# Editing a minibinder against the bacterial ribonuclease P protein

The target is the protein component of bacterial ribonuclease P.

Target sequence: MTFPREARLVRRGEFDAVYRARRRRSSGHFTVFLRANALPHSRFGFSIKKALGNAVVRNRIRRRVREIVRCHQGEIPAGWDIVIHPKSAVARASFAGLRAELLQLLRDL

Starting binder: LEEAENLIFDFYLAVNRAGDDATPSIYKAVSELGRKDYAEIARLIEELEKDPSVSKKDLSALRDAKADLLEIVKGLEALQ

Predicted starting complex, target first:
């Protein structure tokens, strides 16, 4: 399964706009930044910094977080630009636990 | 409370603008900014703890954000 391009935030300016909205939520494994958009869907950006680990670790984190969003997009409210910052502990957490935590964090936007 | 939140968001903006391919000197500059912001947020939290208009929920969220910021700073320092 692949994200459509229109559901992704990629450019640095798109991320900047989300941070400038000054709206965040946090959980044990994630911080998310939020900006309301005028679109009939939400868009997702993933901030997987080199500080989280080596390339193997970062790729594992990236795949797991993107898969949660890709497979459960219908459970996430439309109309938001969302930047997801996984914390370092994500690498060691269960997939089922991360899925439940991230979906709960993004409910009721 | 607004002052502390601005420091948090401005730090995330600075990290985003540096990117993943920044020079060691840029990583050093951003991490030094983060250490400065960490200290100032800690000072602001102490003052906010004395302010009856500030909820415990807001203080808890700010303490969590301060801890998250330090984790990012430590990661940047490891890249230098």
């Amino acid at each position: 399964m692949t994200f459509p391009r229109e559901a992704r935030l990629v450019r640095r300016g798109e991320f900047d706009a989300v941070y400038r909205a000054r709206r965040r939520r946090s959980s044990g494994h994630f911080t998310v930044f939020l900006r309301a958009n005028a679109l009939p869907h939400s868009r997702f950006g993933f901030s997987i910094k080199k500080a989280l680990g080596n390339a193997v670790v970062r790729n594992r984190i990236r795949r797991r977080v993107r898969e949660i969003v890709r497979c459960h997009q219908g459970e996430i409210p439309a109309g938001w630009d969302i930047v997801i910052h996984p914390k370092s502990a994500v690498a060691r957490a269960s997939f089922a636990g991360l899925r439940a935590e991230l979906l709960q964090l993004l409910r009721d936007l | 409370l607004e002052e502390a939140e601005n420091l948090i968001f401005d730090f995330y903006l600075a990290v985003n603008r540096a990117g993943d391919d920044a020079t060691p000197s840029i990583y050093k500059a951003v991490s030094e900014l983060g250490r400065k912001d960490y200290a100032e947020i800690a000072r602001l939290i102490e003052e906010l703890e004395k302010d009856p208009s500030v909820s415990k929920k807001d203080l808890s969220a700010l303490r969590d954000a301060k801890a998250d910021l330090l984790e990012i700073v430590k990661g940047l320092e490891a890249l230098q």

Every structure and every effect on binding described here comes from computation, not experiment.

## E5Q and F9W

Should E5Q and F9W be made together, recognition of the target is predicted to deteriorate sharply. In the starting binder's first helix, E5 forms a salt bridge with target R24, while F9 lies against target R22, R23, R24 and F33. The mutant cannot be placed reliably on the target. Either the lost charge or the larger ring could be responsible, and the starting design remains the running best.

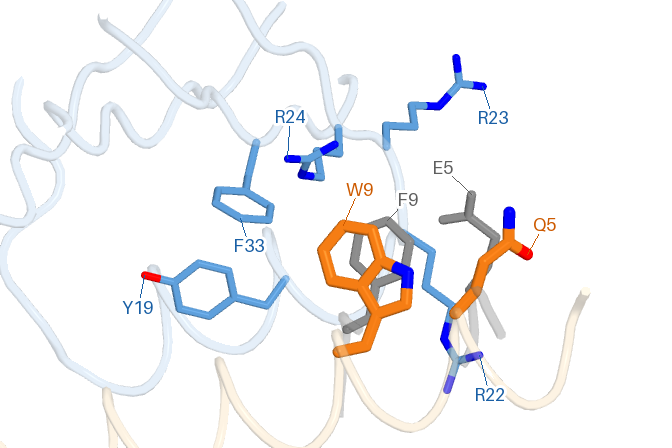
Binder edits F9W and E5Q, with old side chains in gray and new ones in orange, beside target Y19, R22, R23, R24 and F33 in blue. Here and below, any dashes link polar atoms that lie close in one sampled model; some don't hold up in repeat predictions, and the text doesn't count them.

## V15I

Introduce V15I and what you get is essentially no shift in predicted binding. In the first helix, valine only grazes target K49, whereas the larger isoleucine rests against it. The added contact appears to be worth little, and the edit is not kept.

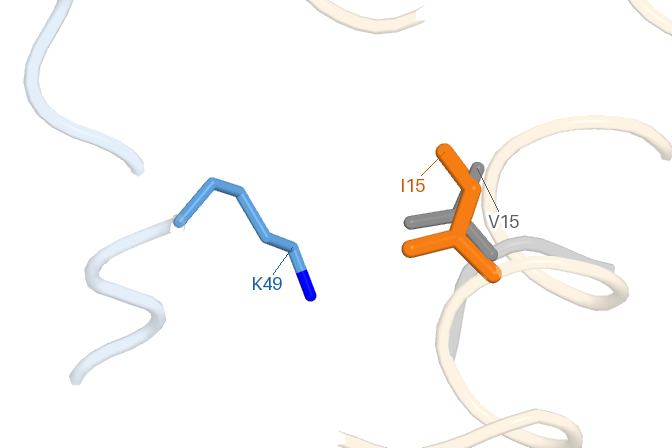
Binder edit V15I beside target K49.

## I8Q

In the modelled complex, the I8Q mutant binds far less favorably than the running best. Binder I8 makes only glancing contact with target R24, yet glutamine leaves no dependable binding arrangement. So small a contact hardly explains the loss; the hydrophobic side chain may instead help seat the first helix. Isoleucine stays.

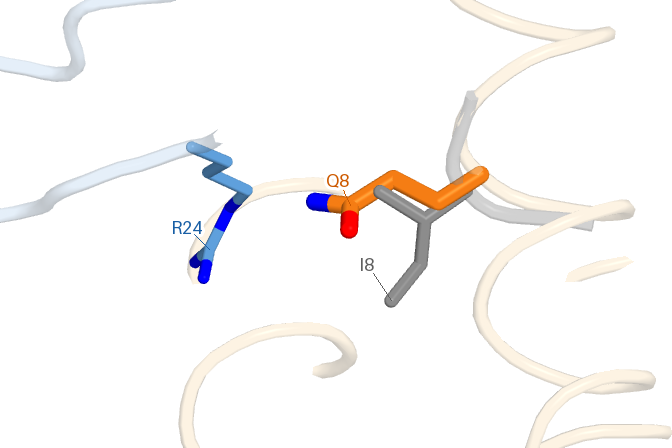
Binder edit I8Q beside target R24.

## E5W and R17Q

Predicted affinity after E5W and R17Q is reduced. Tryptophan lies against target R24 but cannot pair with its charge, and binder D68 takes up a salt bridge there. At the other end of the first helix, Q17 keeps the backbone hydrogen bond to target R12 but loses the salt bridge to target D16. The two effects cannot be separated here, and both edits are dropped.

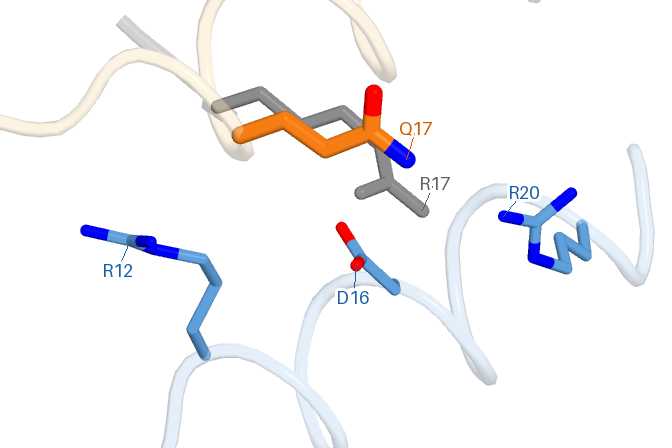
Binder edit R17Q with target R12, D16 and R20.

## R17Y

R17Y renders the binder neither appreciably more nor less potent in the prediction. The backbone hydrogen bond to target R12 survives, while target D16 loses both its salt bridge and its hydrogen bond from binder N16. Removing a positive charge near target R20 may compensate. R17 stays, though this tolerance suggests that E5W was the costlier edit in the previous mutant.

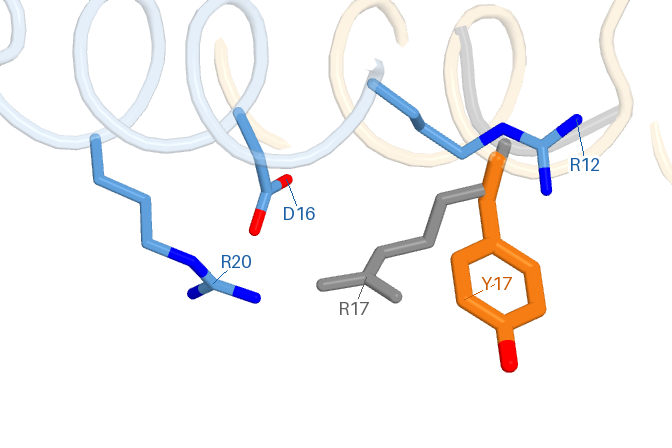
Binder edit R17Y with target R12, D16 and R20.

## E71D

Should E71D be made, recognition is expected to continue much as before. Glutamate reaches from the binder's third helix to hydrogen bond with target S88, which the shorter aspartate scarcely contacts. That bond seems to contribute little here, and E71 is retained.

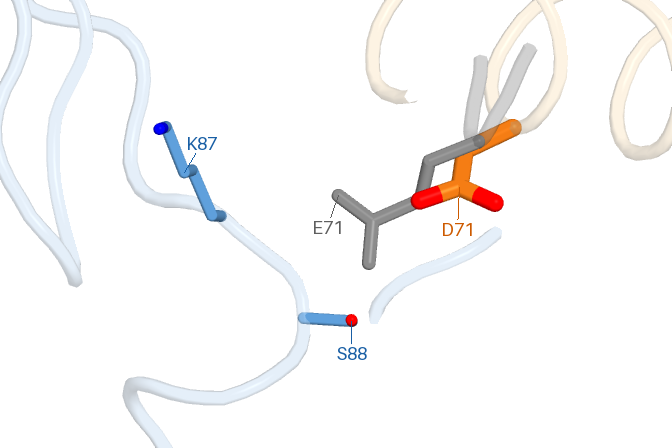
Binder edit E71D near target K87 and S88.

## F9M and G75V

Introduce F9M with G75V and the result is a decline in predicted binding. Methionine contacts target Y19, R20 and R22, giving up the ring's contacts with R23, R24 and F33, and binder D10 loses its salt bridge to target R22. New packing, from third-helix V75 onto target A51 and from binder I8 onto target R24, does not offset the cost. Losing the flat aromatic face is a plausible cause, though it is not isolated. Neither edit is kept.

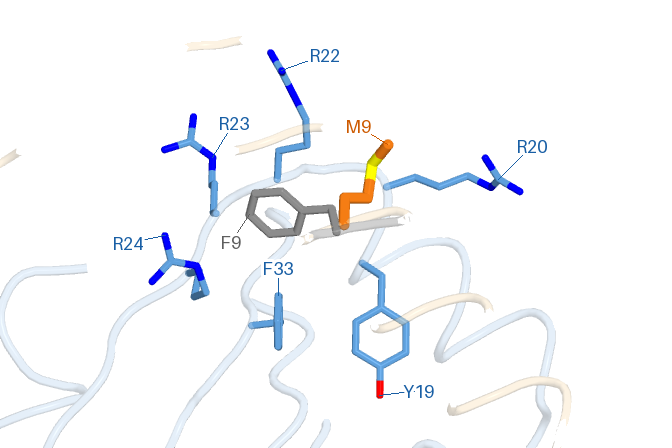
Binder edit F9M among target Y19, R20, R22, R23, R24 and F33.

## D20Q and A65E

Modelled with the target, the mutant carrying D20Q and A65E binds less favorably than the running best. Binder D20, in the loop after the first helix, holds target K50 through packing and a backbone hydrogen bond; glutamine makes no lasting contact. In the third helix, E65 gains packing and a salt bridge with target R24, which alanine only brushed. A new ion pair thus guarantees no net gain, and both edits are dropped.

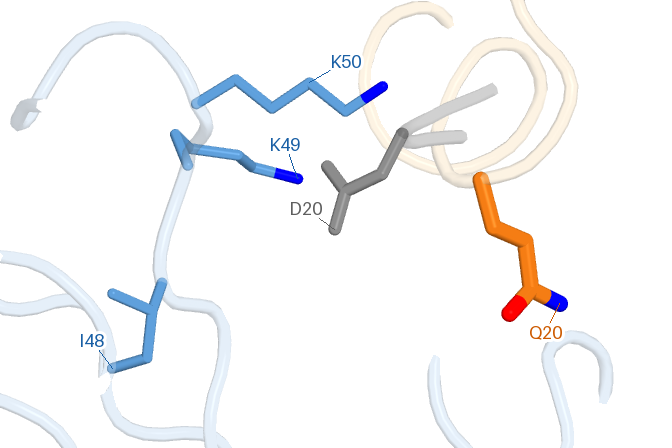
Binder edit D20Q beside target I48, K49 and K50.

## D20E

Computed affinity after D20E is about unchanged. Glutamate retains only a faint contact with target K50, so the close fit of aspartate appears dispensable. Keeping a negative charge near the target's lysines may matter more, which would also fit the mutant containing D20Q. D20 stays.

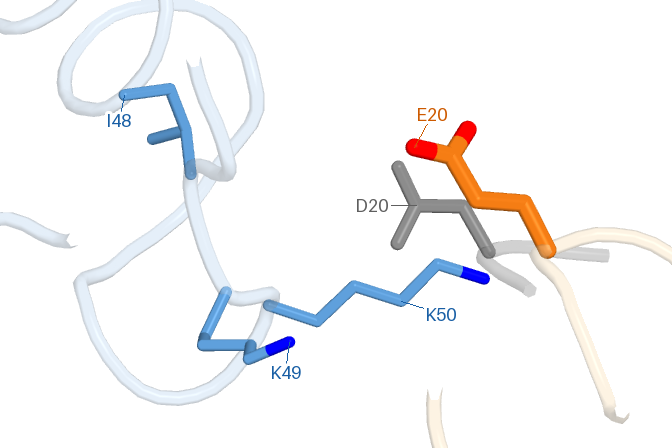
Binder edit D20E beside target I48, K49 and K50.

## Y12R and D20N

Y12R and D20N together are predicted to render the binder far less potent. In the running best, first-helix Y12 nestles against the rings of target Y19, F33 and H85; the mutant has no convincing bound position. The edits remove both an aromatic ring and a negative charge while bringing arginine to an already basic surface. Any of these could contribute, and neither edit is kept.

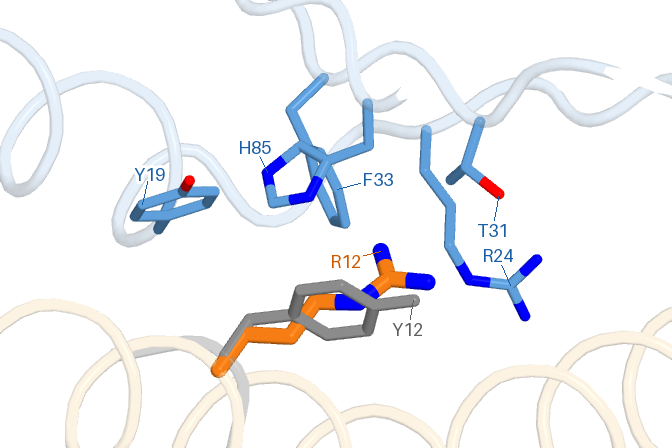
Binder edit Y12R, overlaid on the earlier design's pose, with target Y19, R24, T31, F33 and H85.

## N16R

Should N16R be made, recognition is expected to deteriorate. From the first helix, binder N16 hydrogen bonds to target D16 and the backbone of target R12, and leans on target Y19. Arginine contacts target F15 and Y19 but forfeits both bonds and sits near target K49, while binder R17 now lies close to the charge of target R12. Repulsion probably contributes, and N16 stays.

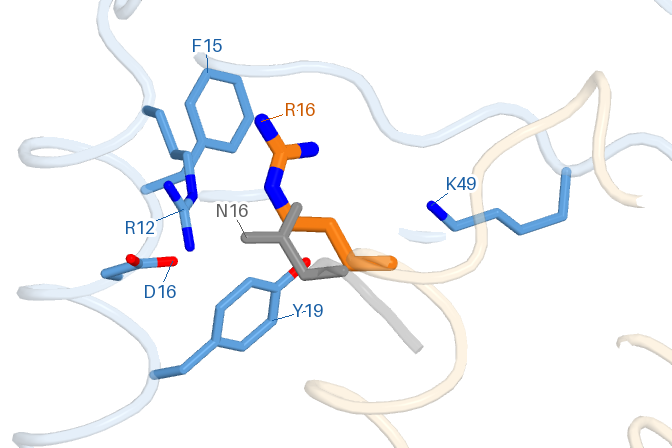
Binder edit N16R among target R12, F15, D16, Y19 and K49.

## L7E and E46A

Introduce L7E with E46A and what you get is an improvement in predicted binding. Neither position, in the first and second helices respectively, holds a stable target contact before or after. Elsewhere, binder I8 settles against target R24, and binder D20 gains packing with target K49 and a hydrogen bond to the backbone of target K50. Binder N16 loses its bond to target R12. The benefit appears indirect and cannot be assigned to either edit. This mutant becomes the running best.

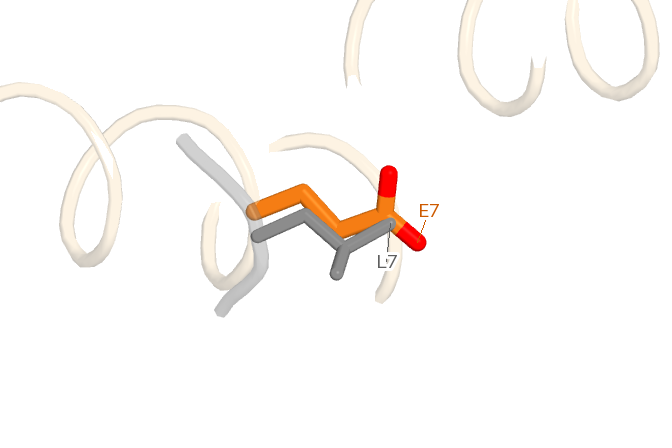
Binder edit L7E, with no target residue close enough to draw.

## E5Y and E71D

In the computed complex, the mutant with E5Y and E71D binds far less favorably than the running best. Tyrosine gives up the salt bridge to target R24 and merely skims target R22. Binder I8 and F9 both lose their packing against target R24, and F9 also leaves target R23. D71 still bonds to target S88, though no longer to its backbone, and new polar contacts from binder N6 and D64 bring no rescue. Since E71D alone was tolerated earlier, E5Y is the likelier cause. Both are dropped.

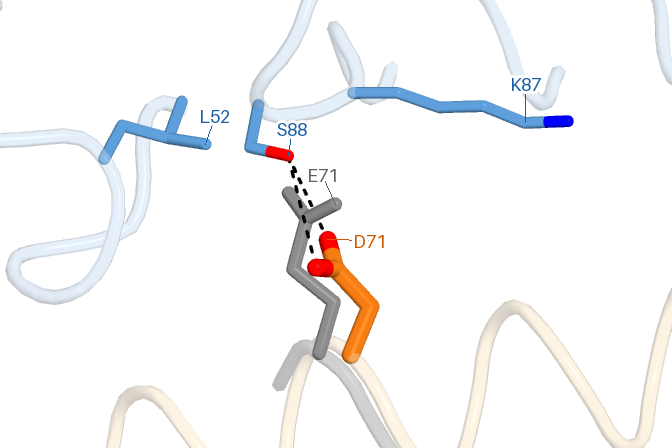
Binder edit E71D near target L52, K87 and S88.

## E71F

Predicted affinity after E71F is reduced. The ring lies against target A51, L52 and S88 but cannot make glutamate's hydrogen bonds to S88. Although binder V15 and D68 gain contacts, those recently acquired by binder I8 and D20 disappear. Given the tolerance for aspartate, the bulky ring may be shifting the binder's seating. E71 stays.

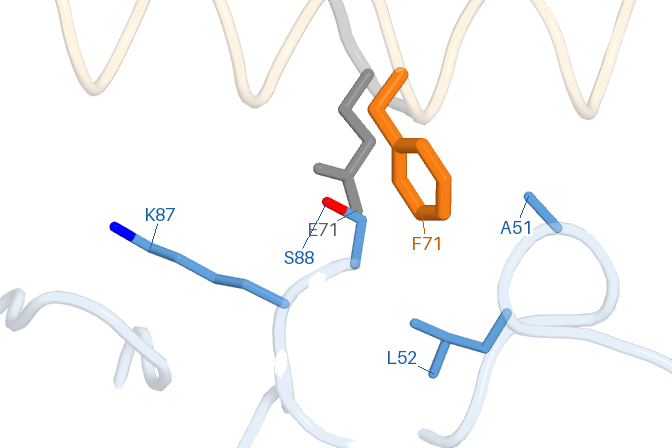
Binder edit E71F near target A51, L52, K87 and S88.

## F9W

F9W alone renders the binder far less potent in the prediction. The fit of phenylalanine against target R22, R23, R24 and F33 gives way to a complex with no reliable geometry, even with binder E5 intact. The site probably cannot accommodate the larger indole, so aromatic character is not enough. F9 stays.

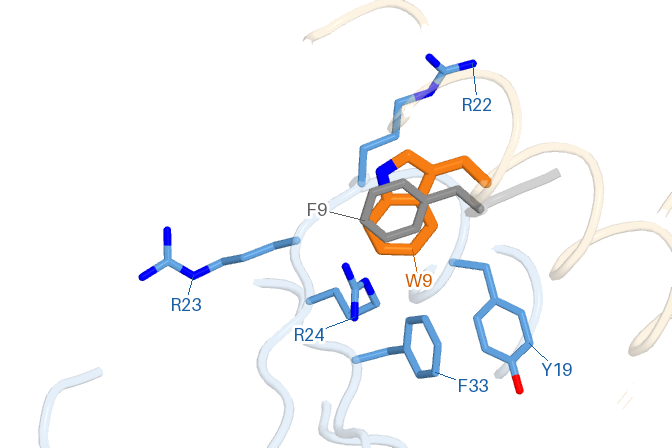
Binder edit F9W among target Y19, R22, R23, R24 and F33.

## N16Q

Should N16Q be made, predicted recognition will continue largely unaltered. Glutamine keeps contact with target Y19, adds target F15, and moves its hydrogen bond from target D16 to S47. Target R22 meanwhile exchanges binder D10 for binder E2 and N6. A neutral amide of either length seems acceptable where arginine was not. The edit is not carried forward.

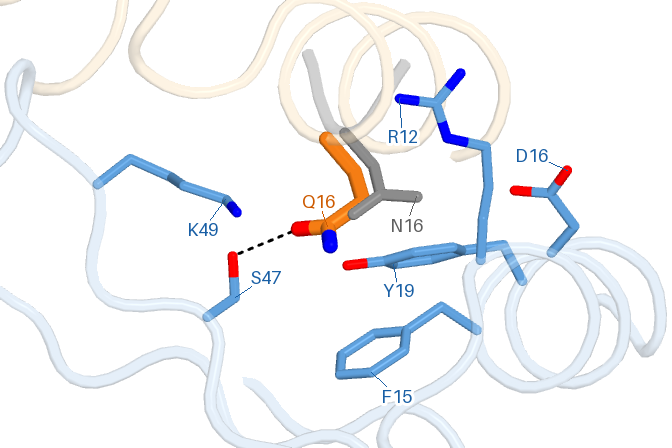
Binder edit N16Q among target R12, F15, D16, Y19, S47 and K49.

## D37Y

Introduce D37Y and modelled binding improves. This second-helix position makes no persistent target contact with either side chain. The only contact gained is between binder L13 and target R20, which suggests an indirect effect without explaining it. D37Y joins L7E and E46A in the running best.

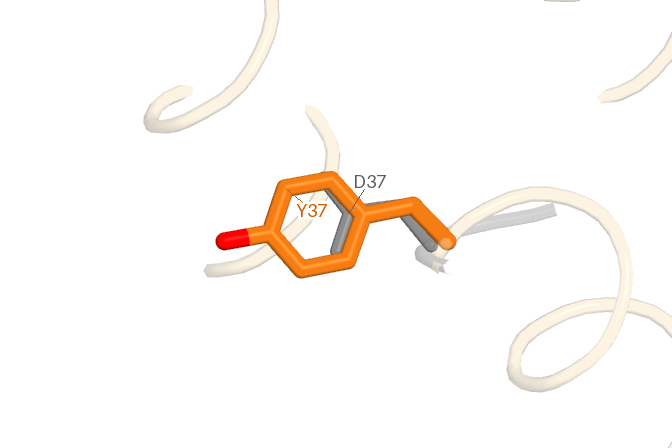
Binder edit D37Y, with no target residue near enough to show.

## L1P

In the modelled complex, the L1P mutant binds more favorably than the running best. Neither leucine nor proline engages the target from the binder's N terminus, so contacts do not account for the gain. Proline is often well suited to the entrance of a helix and may steady this one. The edit is kept.

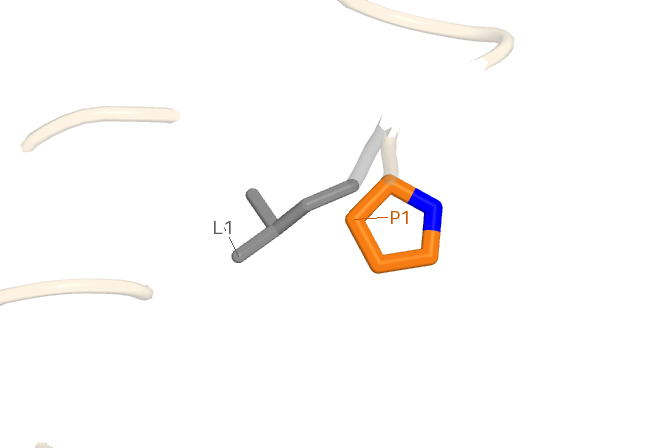
Binder edit L1P, with no target residue within drawing range.

## The final design and what the target favors

The best design overall carries L1P, L7E, D37Y and E46A. Its complex is confidently modelled, and it is predicted to bind far better than the start.

Final binder: PEEAENEIFDFYLAVNRAGDDATPSIYKAVSELGRKYYAEIARLIAELEKDPSVSKKDLSALRDAKADLLEIVKGLEALQ

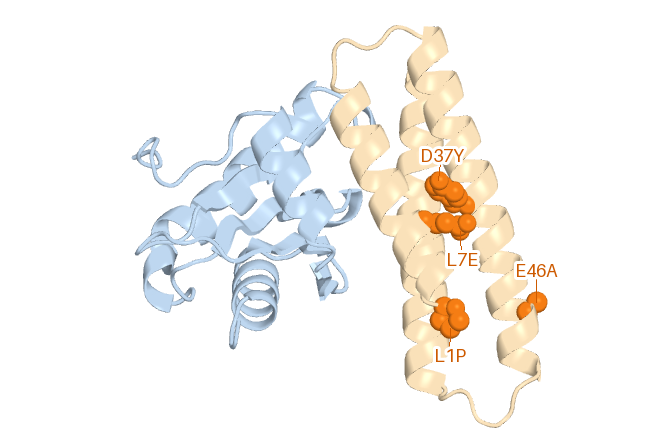
The whole final complex, with the target in pale blue, the binder in pale orange and side chains that differ from the start as orange spheres.

The predictions favor a binder whose first helix presents a closely fitted hydrophobic face: phenylalanine at position 9 against target R22, R23, R24 and F33, tyrosine at 12 against target Y19, F33 and H85, and aliphatic residues at 8 and 13 alongside. Position 16 suits a neutral amide, while 15 and 17 allow some variation.

Around this core, acidic side chains suit the basic target. Binder E5 meets target R24, D10 meets target R22, D20 meets target K49 and K50, and D68 meets target K87. The third helix also places E71 at target S88, and L76 and L79 against target A51. Either acid appears acceptable at 20 and 71.

The predictions disfavor tryptophan at binder position 9, glutamine at 8, arginine at 16 and phenylalanine at 71. Paired edits also caution, less directly, against replacing E5 or Y12 or neutralizing D20. They favor preserving this face and exploring the positions away from it, where all the retained edits lie.